Scientist: The target is a bacterial exonuclease domain-containing protein, possibly just one domain of it.

Target sequence: MRQIVLDTETTGLEADQGHRIIEIGCLELKDRRQTGHNFWHYLNPDREIDAGAIAVHGLTNEFLADKPRFSMLAKELWDYLAGA

Starting 93-residue minibinder: QRIINLIDAAGSKDEEELSKAAEKIIELIEKELEDSEGVKVFRFKSKDSVRKLIKSGEYKKYMSSSILVFMLPLFEEFPDEEIEIKVFAVKNN

The two are predicted to dock like this:
Amino acid sequence: MRQIVLDTETTGLEADQGHRIIEIGCLELKDRRQTGHNFWHYLNPDREIDAGAIAVHGLTNEFLADKPRFSMLAKELWDYLAGA
Amino acid sequence: QRIINLIDAAGSKDEEELSKAAEKIIELIEKELEDSEGVKVFRFKSKDSVRKLIKSGEYKKYMSSSILVFMLPLFEEFPDEEIEIKVFAVKNN
Repeated sequence: MRQIVLDTETTGLEADQGHRIIEIGCLELKDRRQTGHNFWHYLNPDREIDAGAIAVHGLTNEFLADKPRFSMLAKELWDYLAGA
Repeated sequence: QRIINLIDAAGSKDEEELSKAAEKIIELIEKELEDSEGVKVFRFKSKDSVRKLIKSGEYKKYMSSSILVFMLPLFEEFPDEEIEIKVFAVKNN
């Protein structure tokens, strides 16, 4: 079975406040073993990051300004998650 | 229909922590503790299913909000895809 171990960072902690992801880290597992085919990207959220979130992850709007927006990465992310 | 199996490793600061979280969850799955006291499985077929879980607050015992924030734009970007996302999460407490 193929499984993706996932962690993300966001612009804020409240699920219903329109927050966006700013970092995706993925490890692929096949038959419960790491394949080494990982997916790790920063994203430009194109919005302000809450100060409380910065205190947790240390990522700033300045650092993320030259990173792709979610829509630009979405196809690659989809292909990775679905295993295409 | 495609099934995407996600293991929630929220709280990981780097690749090493992510790998350690994966090993823990894999051990629980290998011991057949899925859908048991050790691992909770959440199933999402649409952005509406994600929103229902957010509103209920049930997820807070098992995962951070970040994985839910992740899934909403994914379902919005690919609304015509027939997918199911299964999230394997370890109880936080």

Where is the site?

Colleague: It spans the target's strand from Arg2 to Thr8, neighbouring strands and loops, and a helical face carrying Trp78 and Leu81. Every structure and effect on binding here comes from prediction, not measurement.

Scientist: With the starting binder as the baseline, what do Gly11 to Glu and Ile54 to Val do?

Colleague: That design comes out far behind in the prediction, with no reliable placement on the target. Binder Gly11, in a loop, grazes target Asp7, while Ile54, in helix 2, rests against target Ala15. Glutamate could repel Asp7 and valine could shorten the reach to Ala15, but the effects are inseparable.

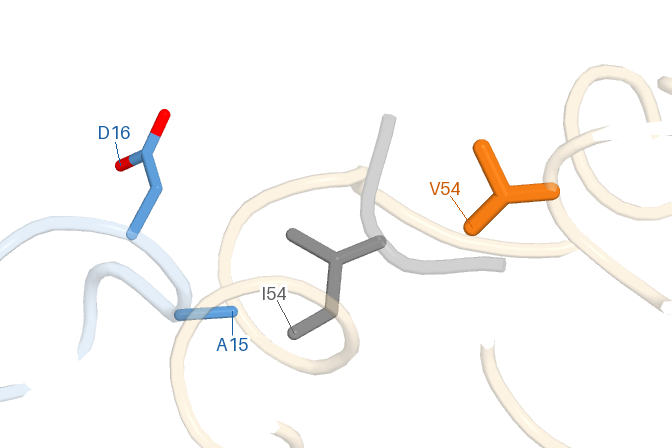
Ile54 to Val overlaid on the earlier pose near Ala15 and Asp16, with the old side chain gray, the new orange and target residues blue. Here and below, any dashes link polar atoms that lie close in one sampled model; a bond that most other predictions lack is treated as absent in the text.

Scientist: And Ala9 to Met with Ile26 to Arg?

Colleague: The prediction puts it far behind, without a dependable pose. Binder Ala9 makes a backbone hydrogen bond with target Leu6, and Ile26, in helix 1, touches target Leu29 and Arg32. Methionine may crowd the loop, or arginine may repel Arg32.

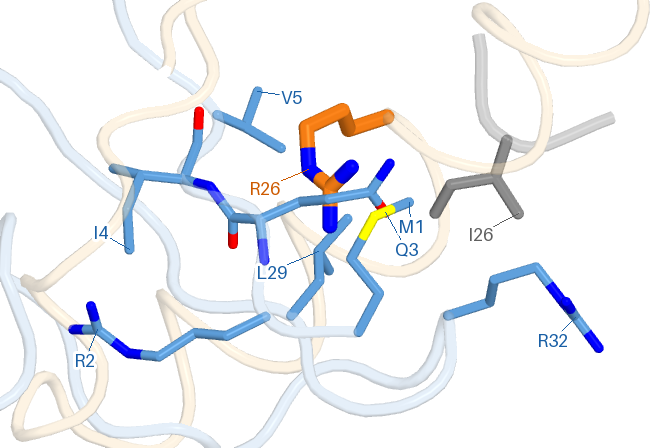
Ile26 to Arg overlaid on the earlier pose near target Leu29 and Arg32.

Scientist: What about Val69 to Asp, in helix 4?

Colleague: It falls far behind, and the modelled docking becomes uncertain. The valine nestles among target Thr10, His19, Arg20 and Ile21. In this baseline, replacing that nonpolar contact with a charge seems costly.

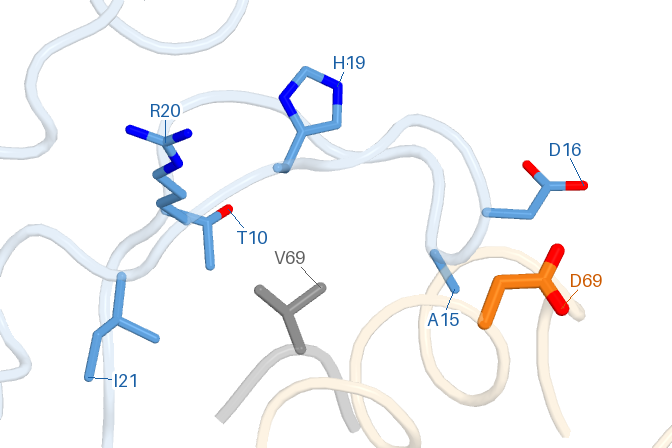
Val69 to Asp overlaid on the earlier pose near target Thr10, His19, Arg20 and Ile21.

Scientist: Gly11 to Asn together with Glu81 to Ile?

Colleague: This one comes out behind, and the pose shifts. Binder position 11 trades a faint contact with target Asp7 for one with Asn38, and loop position 81 moves from target Trp78 to Ala82. Binder Leu74 gains target Leu81, but the first strand loses target Met1 and Ala82. Either substitution could be responsible.

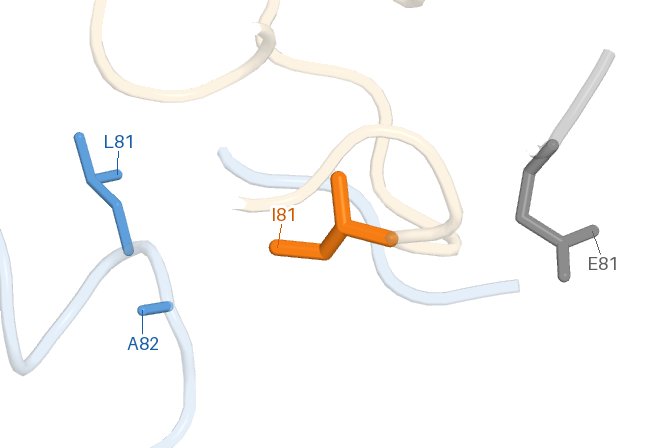
Glu81 to Ile near target Leu81 and Ala82, with the old binder overlaid on the new pose.

Scientist: How does Ala9 to His fare?

Colleague: Far behind in the prediction, with no trustworthy pose. Histidine could in principle keep alanine's backbone bond to target Leu6, so I suspect its ring is too bulky here.

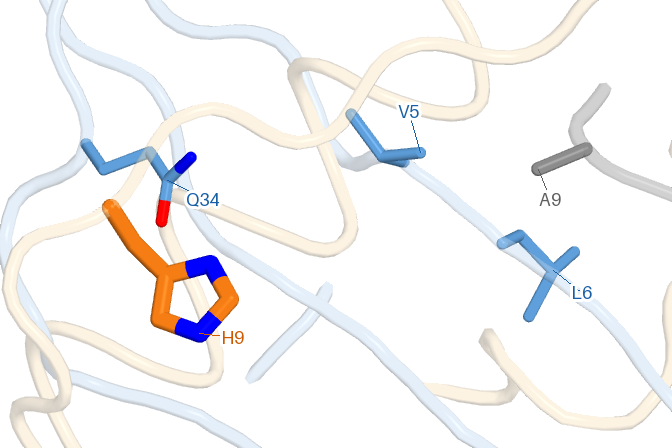
Ala9 to His overlaid on the earlier pose near target Val5, Leu6 and Gln34.

Scientist: And Asp14 to Phe with Ile26 to Trp?

Colleague: The pair lands far behind, leaving the placement unresolved. Binder Asp14, in a loop, only brushes target Trp40, and Ile26 meets target Leu29 and Arg32. Either large ring might fit poorly.

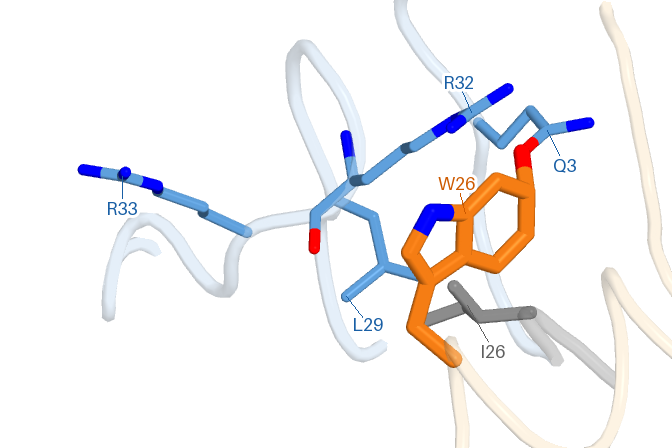
Ile26 to Trp near target Gln3, Leu29, Arg32 and Arg33.

Scientist: What happens with Asn5 to Arg and Lys13 to Val?

Colleague: They come out far behind, with no convincing pose. Binder Asn5, in the first strand, touches target Met1 and Gln3 and hydrogen-bonds to the backbones of Arg2 and Ile4. Loop residue Lys13 has no lasting contact. Arginine may disturb the strand pairing, though valine could also alter the loop.

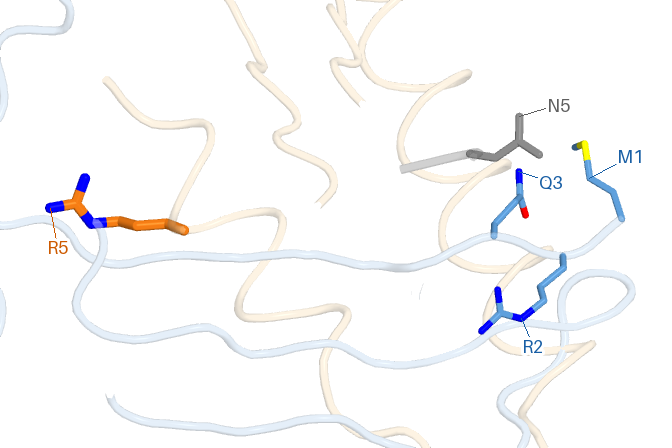
Asn5 to Arg overlaid on the earlier pose near target Met1, Arg2 and Gln3.

Scientist: Glu30 to Asp, in helix 1?

Colleague: It comes out ahead in the prediction and becomes the baseline. Both acids form a salt bridge with target Arg32. Along the helix, binder Ser19 and Glu23 gain hydrogen bonds to target Gln34, and Glu15 gains contact with target Asn38. Perhaps the shorter side chain lets the helix settle closer.

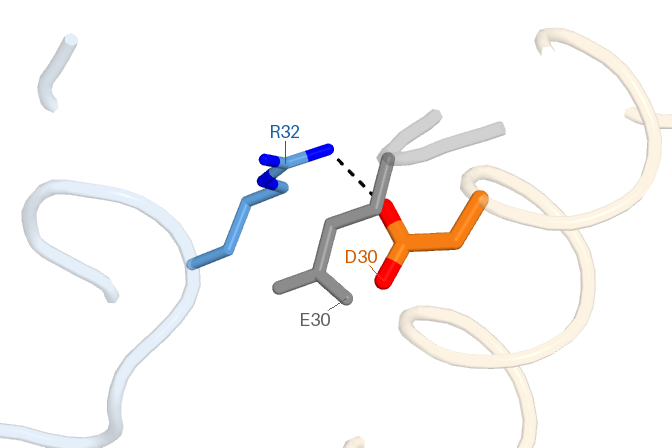
Glu30 to Asp beside target Arg32.

Scientist: What about Ala10 to His with Glu15 to Val?

Colleague: That falls behind the new baseline. Binder position 10, in the loop, stays marginal near target Asp7. Val15 still touches target Trp40 but cannot make glutamate's hydrogen bond to Asn38, and binder Glu23 loses its bond to target Gln34. Those losses may explain it, though histidine could contribute.

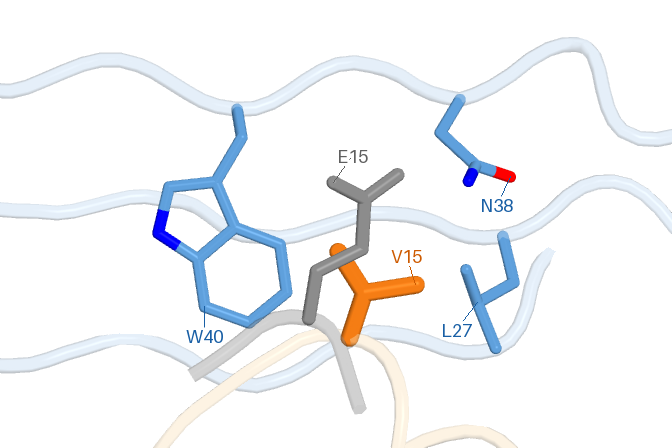
Glu15 to Val near target Leu27, Asn38 and Trp40.

Scientist: Ile7 to Leu, in the first strand?

Colleague: The prediction is about level, so the baseline stays. Leucine keeps the contacts with target Gln3 and Val5 and the backbone bonds with Ile4 and Leu6. Either hydrophobic shape appears to serve.

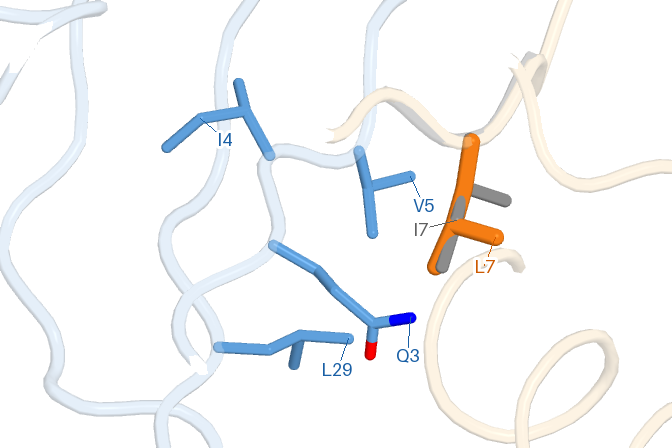
Ile7 to Leu near target Gln3, Ile4, Val5 and Leu29.

Scientist: And Val69 to Ala with Phe70 to Ile?

Colleague: Together they come out behind. Binder Ala69 loses target His19 and Arg20 and only skims Thr10 and Ile21. Binder Ile70 keeps target Leu6, Ile21 and Leu77 and adds Ile24 and Phe70, but loses Thr8 and Leu81. The smaller pair probably fills this largely hydrophobic surface less well.

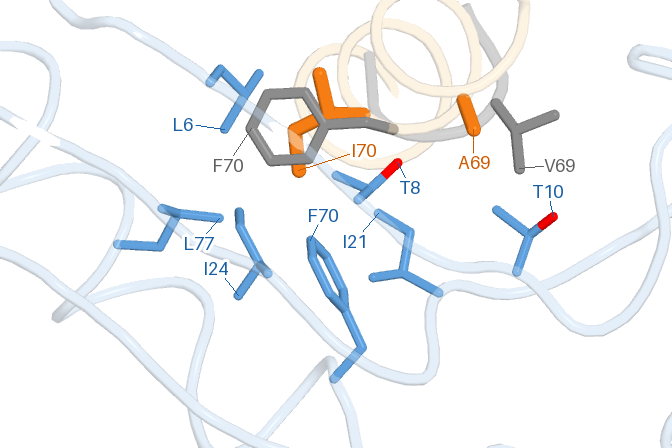
Val69 to Ala and Phe70 to Ile near target Leu6, Thr10, Ile21 and Leu77.

Scientist: What do Asp8 to Pro and Ala10 to Ser do?

Colleague: They come out ahead, and both join the baseline. Position 8, ending the first strand, still only grazes target Leu6, and Ser10 hardly reaches target Asp7. However, binder Ser12 gains a hydrogen bond to Asp7. The pair may shape the loop favorably, though neither can be credited alone.

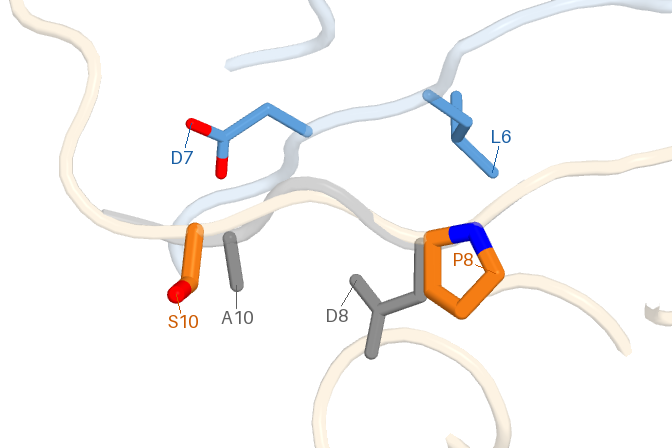
Asp8 to Pro and Ala10 to Ser near target Leu6 and Asp7.

Scientist: How does Val69 to Asp fare on this baseline?

Colleague: Far behind again, with no reliable pose. Valine here touches target Thr10, His19 and Arg20, and aspartate apparently cannot replace that support in this design.

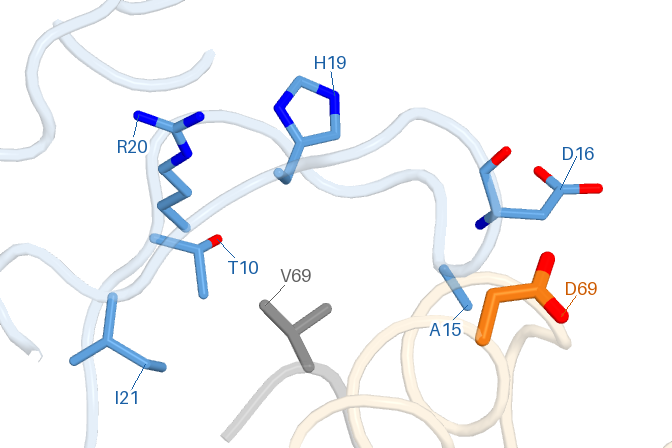
Val69 to Asp overlaid on the earlier pose near target Thr10, His19 and Arg20.

Scientist: Pro73 to Gln, in helix 4?

Colleague: The prediction puts it ahead, making it the baseline. Proline touches only target Phe70. Glutamine keeps that, reaches target Arg20 and Ile21, and hydrogen-bonds to the Ile21 backbone, which proline cannot do. Binder Ser66 also regains a bond to the target Thr8 backbone. Removing proline may steady the helix too.

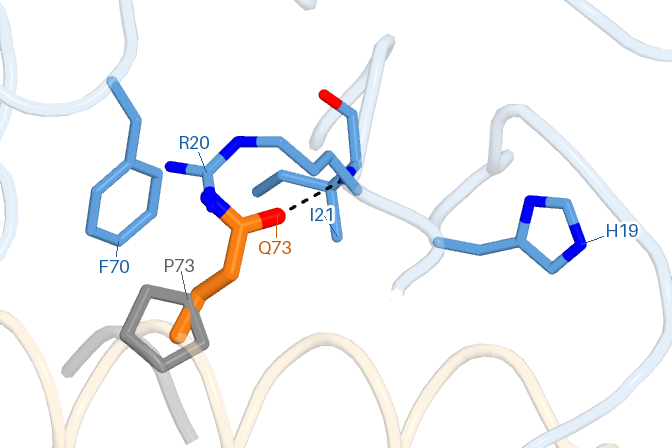
Pro73 to Gln near target Arg20, Ile21 and Phe70.

Scientist: Arg51 to Lys, in helix 2?

Colleague: It comes out about even and is not kept. The charge is preserved, and neither side chain holds a consistent target contact.

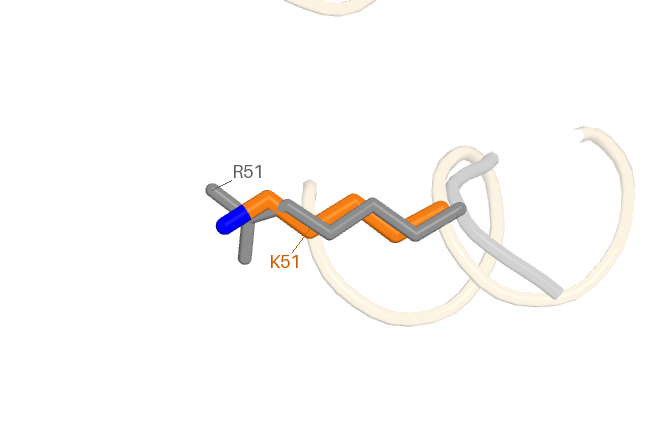
Arg51 to Lys, with no target residue close enough to draw.

Scientist: What about Ile26 to Asp?

Colleague: That design comes out behind. Aspartate forms a salt bridge with target Arg32 but gives up target Leu29, while binder Gly11 and Ser12 lose their hydrogen bonds to target Asp7. The added charge pair seems not to repay those losses.

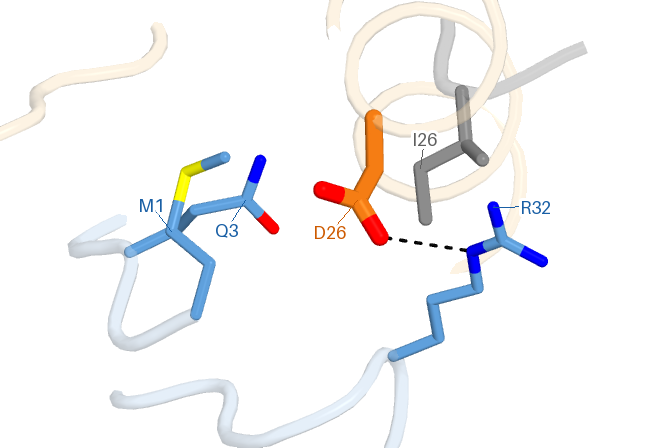
Ile26 to Asp near target Gln3 and Arg32, with the old binder overlaid on the new pose.

Scientist: And Ala9 to Arg?

Colleague: It trails far behind in the prediction. The backbone bond with target Leu6 survives, but binder Gly11 and Ser12 each lose a bond to target Asp7, and Glu15 leaves target Trp40. As with histidine, bulk here may displace the loop.

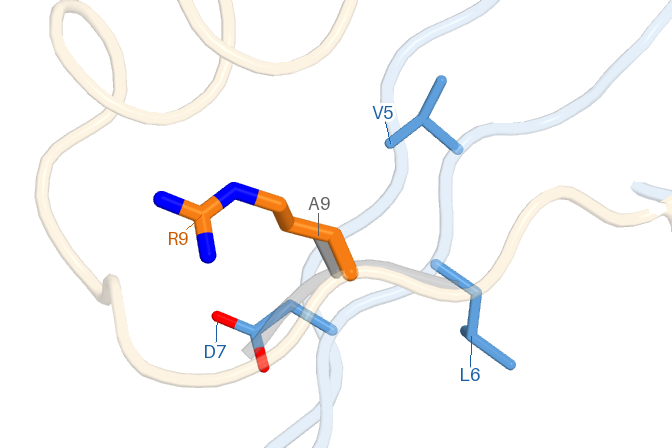
Ala9 to Arg near target Val5, Leu6 and Asp7.

Scientist: What does Val69 to Asp do with Gln73 present?

Colleague: It comes out about level, so the baseline keeps valine. Aspartate gives up valine's contacts but hydrogen-bonds to the target Asp16 backbone, and binder Arg51 forms a salt bridge with Asp16. Gln73 is the only change since the previous attempt, so it may anchor the helix enough to allow this alternative.

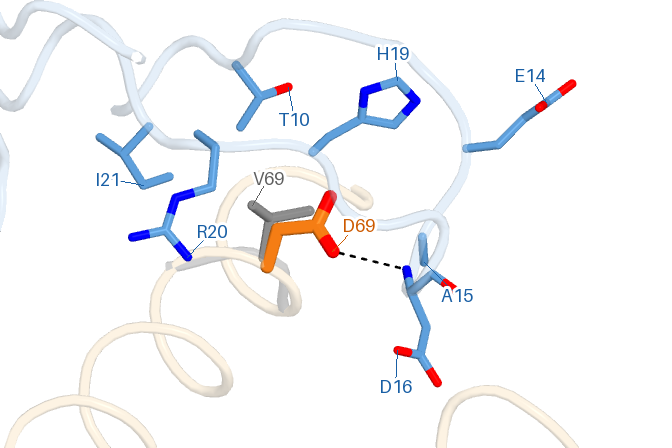
Val69 to Asp near target Asp16, His19, Arg20 and Ile21.

Scientist: Which design is best overall?

Colleague: The one carrying Asp8 to Pro, Ala10 to Ser, Glu30 to Asp and Pro73 to Gln. It comes out far ahead of the start in the prediction, with a confidently modelled interface.

Its sequence: QRIINLIPASGSKDEEELSKAAEKIIELIDKELEDSEGVKVFRFKSKDSVRKLIKSGEYKKYMSSSILVFMLQLFEEFPDEEIEIKVFAVKNN

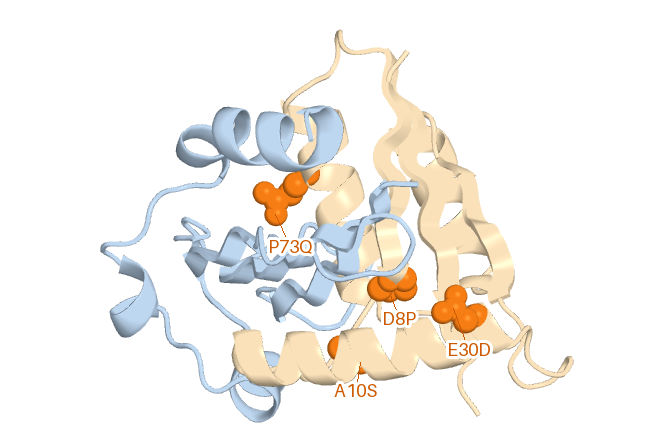
The final complex, target pale blue and binder pale orange, with side chains that differ from the start as orange spheres.

Scientist: So what does this target want from a binder?

Colleague: The predictions favor a strand that pairs with target Ile4 and Leu6, with isoleucine or leucine at binder position 7. The following loop does best with small Ala9, and with Gly11 and Ser12 bonding to target Asp7.

On helix 1, they favor hydrophobic Leu18 and Ile26 against target Trp40 and Leu29, polar Glu15, Ser19 and Glu23 toward target Asn38 and Gln34, and a short acid at position 30 for target Arg32. On helix 4, binder Ser66 bonds to target Thr8, Val69 and Phe70 cover the surface around target Ile21, and Gln73 reaches its backbone.

They disfavor bulk at binder position 9, replacing Ile26 with aspartate, and shrinking positions 69 and 70 together. Aspartate at 69 is tolerated only in the design with Gln73, and brings no predicted gain.